# Nanobody substitutions against a Fis family regulator

The target is a Fis family transcriptional regulator from Burkholderiaceae.

Target sequence: MLLPLPAAAVRNRSLKFHACLETVRRGFGQPQHLVELASLMYITWFLQRAGYGDLPLAQFHEAEQYMELANRRGAEKGTWLLDNEGYPSFECLLTLHDQQLSAAPAHAIVSAEDELMRFIDGDSPSPLPAMPA

Starting nanobody, numbered sequentially along its chain: QVQLVESGGGLVQAGGSLRLSCAASGRAFFLNVMAWFRQAPGKEREFVAAVDLDGDTEYADSVKGRFTISRDNAKNTVFLQMNSLKPEDTAVYYCAAQVFDDDWTDPESYHYWGQGTQVTVSS

Predicted complex (target, then binder):
Amino acid sequence: MLLPLPAAAVRNRSLKFHACLETVRRGFGQPQHLVELASLMYITWFLQRAGYGDLPLAQFHEAEQYMELANRRGAEKGTWLLDNEGYPSFECLLTLHDQQLSAAPAHAIVSAEDELMRFIDGDSPSPLPAMPA
Amino acid sequence: QVQLVESGGGLVQAGGSLRLSCAASGRAFFLNVMAWFRQAPGKEREFVAAVDLDGDTEYADSVKGRFTISRDNAKNTVFLQMNSLKPEDTAVYYCAAQVFDDDWTDPESYHYWGQGTQVTVSS
């Protein structure tokens, strides 16, 4: 599968993730919305590792930290929101992911999804590599 | 590991009702779409109903109006309320889950499957 996904599939996936972030921004977030954004973050990383994109690793770790804080806030207060700086952080990931969906061959996207599945089935706390010391 | 465990199957007379449950364990919070499929002896596995994280649903035409899928996201549990059961509903019912929001009716889109629970509807 050397060809990108069909345009309709790209639009549907992009719309789902952008709508998810907007739902959280507008105050209607639930734990599941944060999980979907976490899945996006990790798939975006896997696709970048496969050669699609060049966002610094530190930005992925920052997004992960915002996600961790949002989950803690939700557990403590019942409000499922990102910190103000988390929204532009995840908007950046969404923009990169839109480019990945348009440019990457379908097999690379499937491989990135398989890597997420392996993370879900494993015991590692994060699929991101550690930051250099 | 994510595991799906079905319960609630059994023998019921036509016109009766059953409620199936499916509990997900492990890192189940990654599950986006949860669904029920069924398989009668000698037939292919067929889609019954699905529900996503937002509560949107889809039903096979053969069960619309009789079956209701619902979901408790806090417990990672999906339910299938089956009313007005017919002998044609007799099958093993499988809970399934996918991490991604792909084709809800295609079994190949689902990454996790339960072992199944038997539903038998007698005349």

Every structure, and every gain, loss or tie described here, was computed rather than measured.

## The CDR2 and CDR3 contacts

The sequence containing glutamine in place of Leu53, asparagine in place of Phe100 and glutamine in place of Asp102 was predicted to bind more loosely than the starting design, our initial reference. It could not be placed reliably on the target. In CDR2, Leu53 had rested against target Gln32. In CDR3, Asp102 had grazed target Arg13, while Phe100 had nestled among target Ile43, Glu113, Leu116 and Met117. Losing that ring from a largely hydrophobic patch was a plausible cause, but the substitutions were not separated.

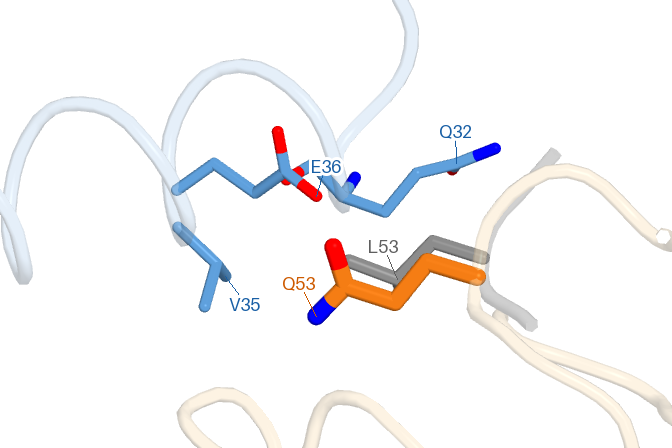
Glutamine in place of Leu53, with target Gln32, Val35 and Glu36; close-ups show old side chains gray, new ones orange and target residues blue. Dashes in these pictures mark polar contacts in a single prediction; a bond that most other predictions lack is treated as absent in the text.

With asparagine in place of His111 in CDR3, predicted binding paralleled the reference. Both side chains lay against target Met117, so this contact apparently did not require a ring. The reference stayed unchanged.

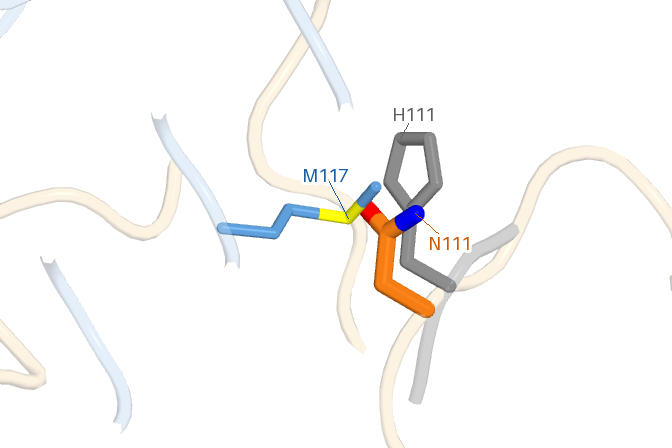
Asparagine in place of His111, with target Met117.

When alanine was put in place of Asp101 in CDR3, predicted affinity held about steady, and the reference stood. Aspartate had formed a salt bridge with target Lys16, which alanine only brushed. Elsewhere, binder Phe30 reached target Ser39, and binder Asn32 hydrogen-bonded to target Glu36. Either the bridge was worth little or these contacts compensated.

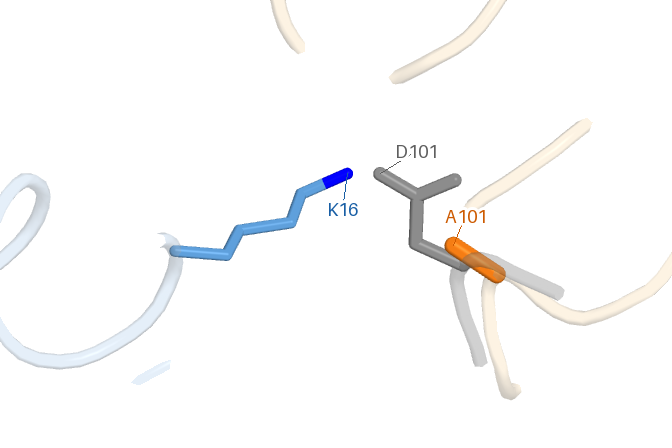
Alanine in place of Asp101, with target Lys16.

The variant with glutamine in place of Tyr112, in CDR3, was a weaker predicted binder than the reference. Tyrosine had both leaned against and hydrogen-bonded to target Asp121, whereas the variant had no dependable binding geometry. Glutamine can donate hydrogen bonds too, but perhaps lacked the necessary reach and rigidity.

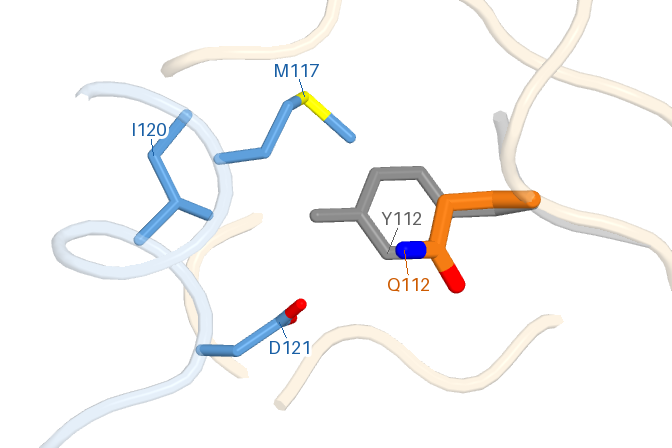
Glutamine in place of Tyr112, overlaid on the earlier design's pose, with target Met117, Ile120 and Asp121.

Tyrosine in place of Asp101 brought a loss in predicted affinity. The salt bridge to target Lys16 was no longer possible, and the modelled complex became uncertain. Since alanine had given up the same charge harmlessly, tyrosine's bulk was the likelier problem.

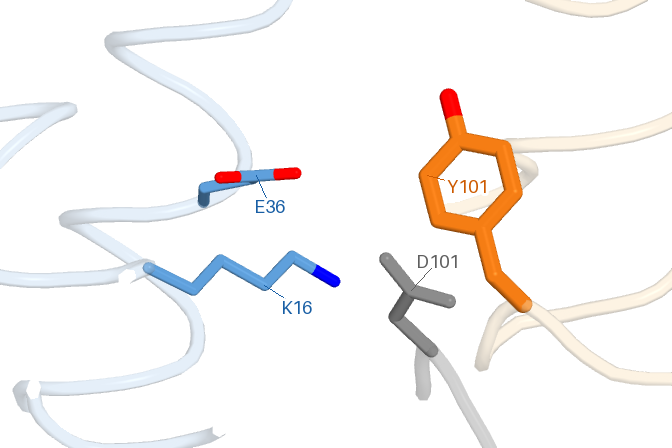
Tyrosine in place of Asp101, with target Lys16 and Glu36.

Taken on its own, glutamate in place of Asp102 appeared roughly neutral for predicted binding and was not kept. Aspartate had skimmed target Arg13, while the longer glutamate approached the like-charged target Glu113. Binder Asp52 also lost its salt bridge to target Lys16, although binder Phe30 gained contact with target Tyr42. These changes may have offset each other.

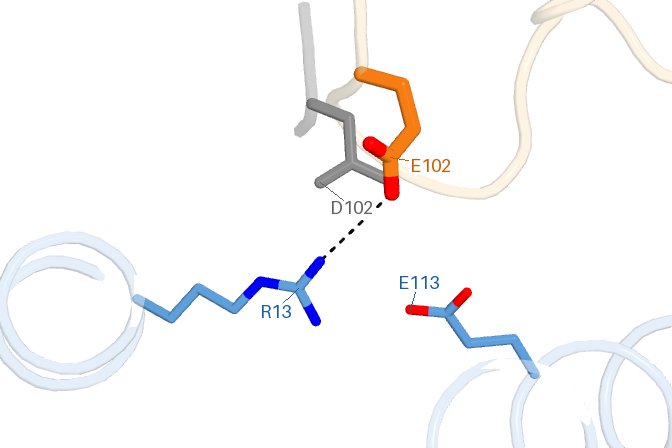
Glutamate in place of Asp102, with target Arg13 and Glu113.

The sequence containing threonine in place of Leu53, alanine in place of Asp101 and leucine in place of Asp102 was predicted to bind far more tightly, and became the reference. Thr53 preserved the contact with target Gln32 and added a backbone hydrogen bond to it. Ala101 gave up the salt bridge to target Lys16, and Leu102 only grazed target Arg13 and Glu113. Binder Val2 gained a backbone hydrogen bond to target Asp121. Alanine alone had been neutral, but no single substitution could be credited with the gain.

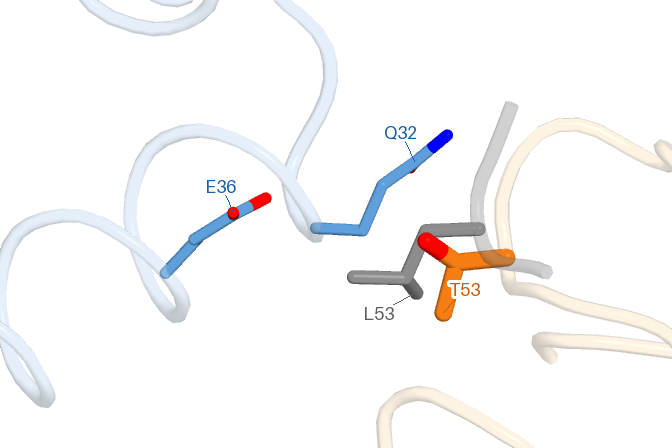
Threonine in place of Leu53, with target Gln32 and Glu36.

## CDR3 beside target Met117 and Asp121

With phenylalanine in place of Tyr112, predicted binding fell far short of the new reference. Tyrosine had lain against target Met117 and Asp121 and hydrogen-bonded to the latter. Phenylalanine removed only the hydroxyl, yet left no trustworthy complex, suggesting that this hydrogen bond mattered greatly.

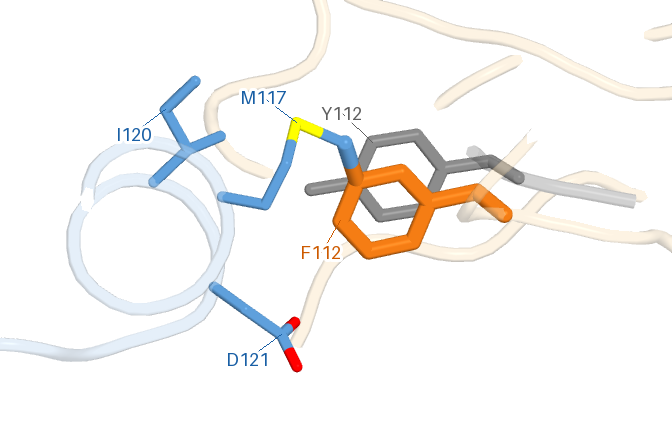
Phenylalanine in place of Tyr112, with target Met117, Ile120 and Asp121.

When aspartate was put in place of Tyr112, predicted affinity dropped sharply. The variant's position on the target was unresolved. Aspartate offered no ring for target Met117, and its negative charge would be expected to repel target Asp121.

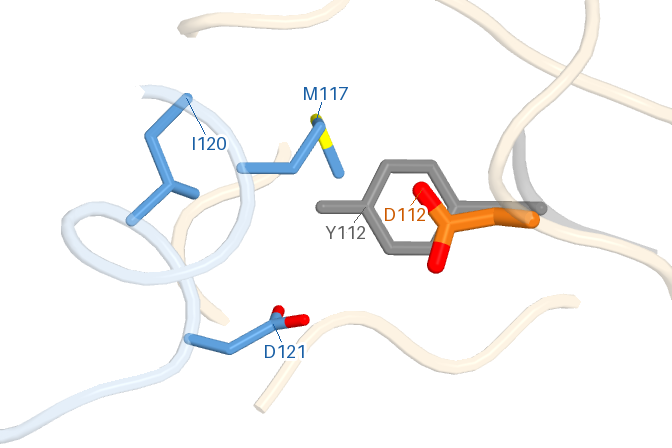
Aspartate in place of Tyr112, with target Met117, Ile120 and Asp121.

The variant with threonine in place of Tyr112 was a much weaker predicted binder, again without a reliable placement. Threonine retained a hydroxyl, but probably on too short a side chain to reach target Asp121. Together, these variants suggested that the site needed both ring and hydroxyl, and Tyr112 stayed.

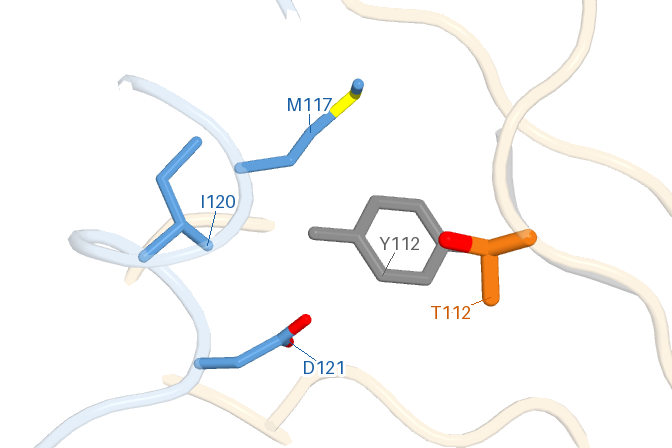
Threonine in place of Tyr112, overlaid on the earlier design's pose, with target Met117, Ile120 and Asp121.

## CDR1 and CDR2 around target Gln32 to Glu36

Tyrosine in place of Phe29, in CDR1, brought a gain in predicted affinity and was carried forward. Either ring sat against target Val35, and the added hydroxyl showed no hydrogen bond to the target. Binder Arg27 gained one to the backbone of target Gly122, so the benefit may have been indirect.

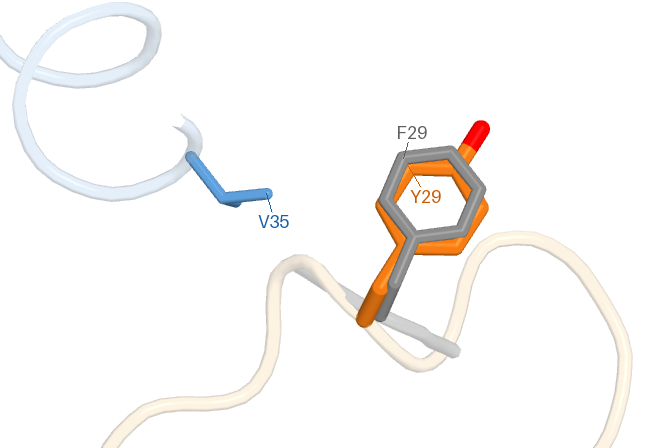
Tyrosine in place of Phe29, with target Val35.

Taken on its own, tyrosine in place of Asp54, in CDR2, appeared to favor predicted binding, and this variant became the reference. Aspartate had hydrogen-bonded to target His33. Tyrosine instead spread across target Gln32, His33 and Glu36 and hydrogen-bonded to Glu36. A broad ring bearing a donor plausibly suited this surface better than an acid near another acid.

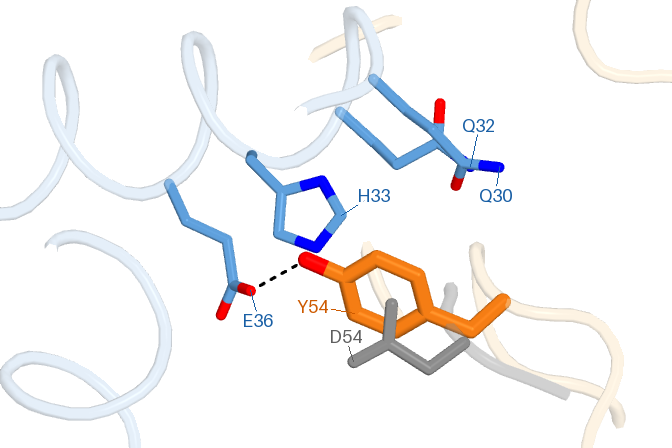
Tyrosine in place of Asp54, with target Gln30, Gln32, His33 and Glu36.

## The CDR3 and CDR2 sites at target Arg13 and Glu36

The sequence containing aspartate in place of Leu102 was predicted to bind more tightly, and became the reference. Leucine had scarcely reached target Arg13. The restored aspartate lay against it, formed a salt bridge with it and made a backbone hydrogen bond to target Asn12, apparently outweighing repulsion from target Glu113. Among other shifts, binder Phe100 gained contact with Arg13, and binder Thr53 lost its hydrogen bond. The starting design's aspartate had lacked this bridge, so its value seemed to depend on the other substitutions.

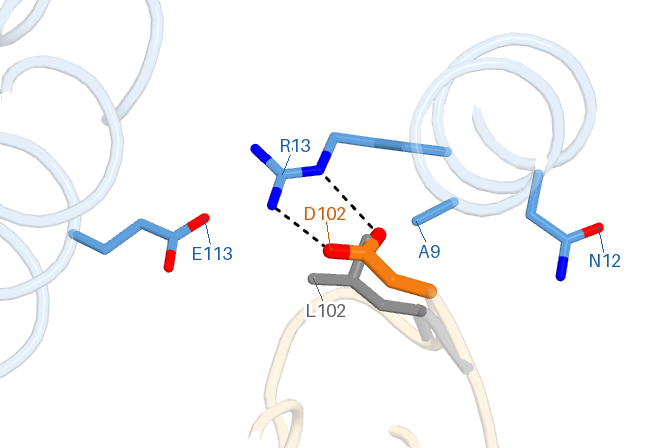
Aspartate in place of Leu102, with the old binder overlaid on the new pose, beside target Ala9, Asn12, Arg13 and Glu113.

With threonine in place of Tyr54, leucine in place of Ala101 and leucine in place of Asp102, predicted binding greatly underperformed the reference. No convincing complex emerged. The variant gave up the ring and its hydroxyl beside target Glu36, added bulk beside target Lys16 and removed the charge paired with target Arg13. Leucine at 102 had already fared worse than aspartate, but each substitution's share remained unknown.

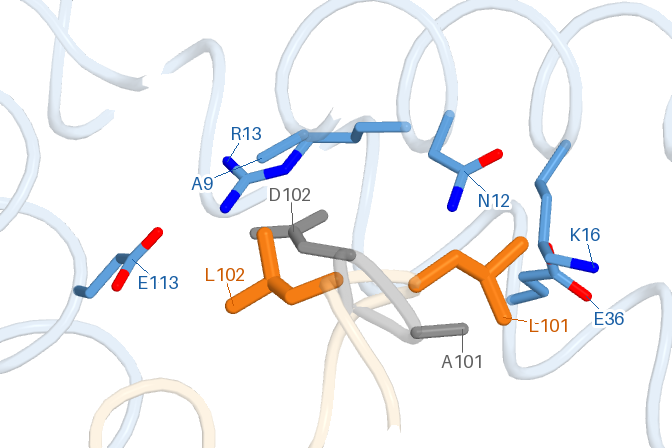
Leucine in place of both Asp102 and Ala101, overlaid on the earlier design's pose, with target Ala9, Asn12, Arg13, Lys16, Glu36 and Glu113.

When tryptophan was put in place of Tyr54, predicted affinity fell steeply. Tryptophan still covered target Gln32 and His33 but lost the hydrogen bond to target Glu36, although binder Asn32 gained one there. Binder Arg27 also lost its bond to the backbone of target Ile120, and binder Phe100 its contact with target Arg13. The larger ring may have shifted the whole nanobody.

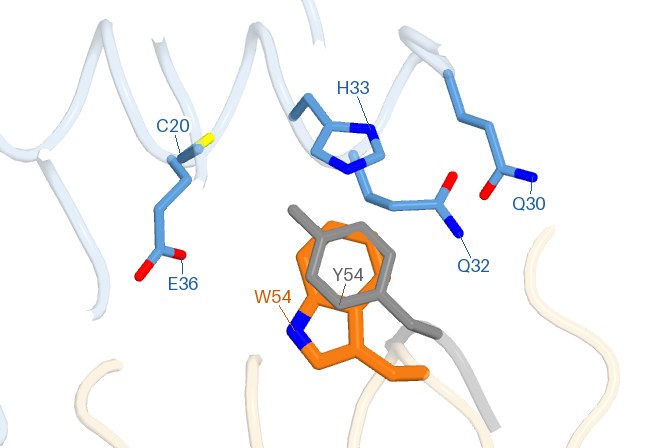
Tryptophan in place of Tyr54, with target Cys20, Gln30, Gln32, His33 and Glu36.

## What this target wants from a binder

The best design carried Tyr29, Thr53, Tyr54 and Ala101, with Asp102 restored. It was predicted to bind far better than the starting design, through a confidently modelled interface.

Final sequence: QVQLVESGGGLVQAGGSLRLSCAASGRAYFLNVMAWFRQAPGKEREFVAAVDTYGDTEYADSVKGRFTISRDNAKNTVFLQMNSLKPEDTAVYYCAAQVFADDWTDPESYHYWGQGTQVTVSS

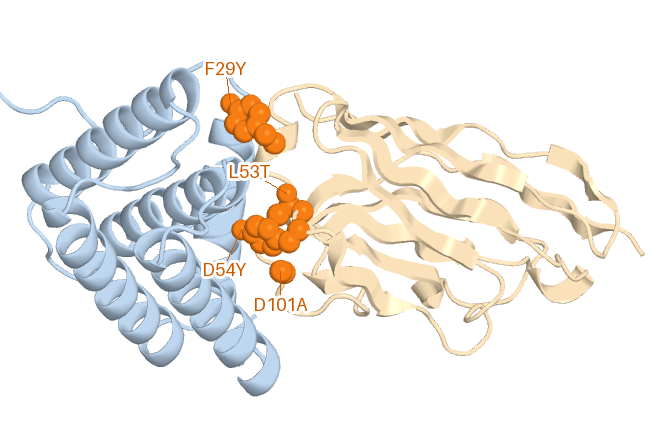
The final complex, with the target pale blue, the binder pale orange and side chains differing from the start as orange spheres.

The predictions favored binder tyrosines at 112 and 54, where rings covered the surface and hydrogen bonds reached target Asp121 and Glu36, respectively. They also favored tyrosine at 29 against target Val35 and, alongside Thr53 and a small Ala101, aspartate at 102 facing target Arg13. Position 111 tolerated asparagine.

Binder Phe30 and Phe100 supplied hydrophobic contacts, and binder Arg27 bonded to the target backbone between Phe119 and Ser124, though none was varied alone. The predictions argued against every tested replacement of Tyr112, against tryptophan at 54 and against bulky side chains at 101.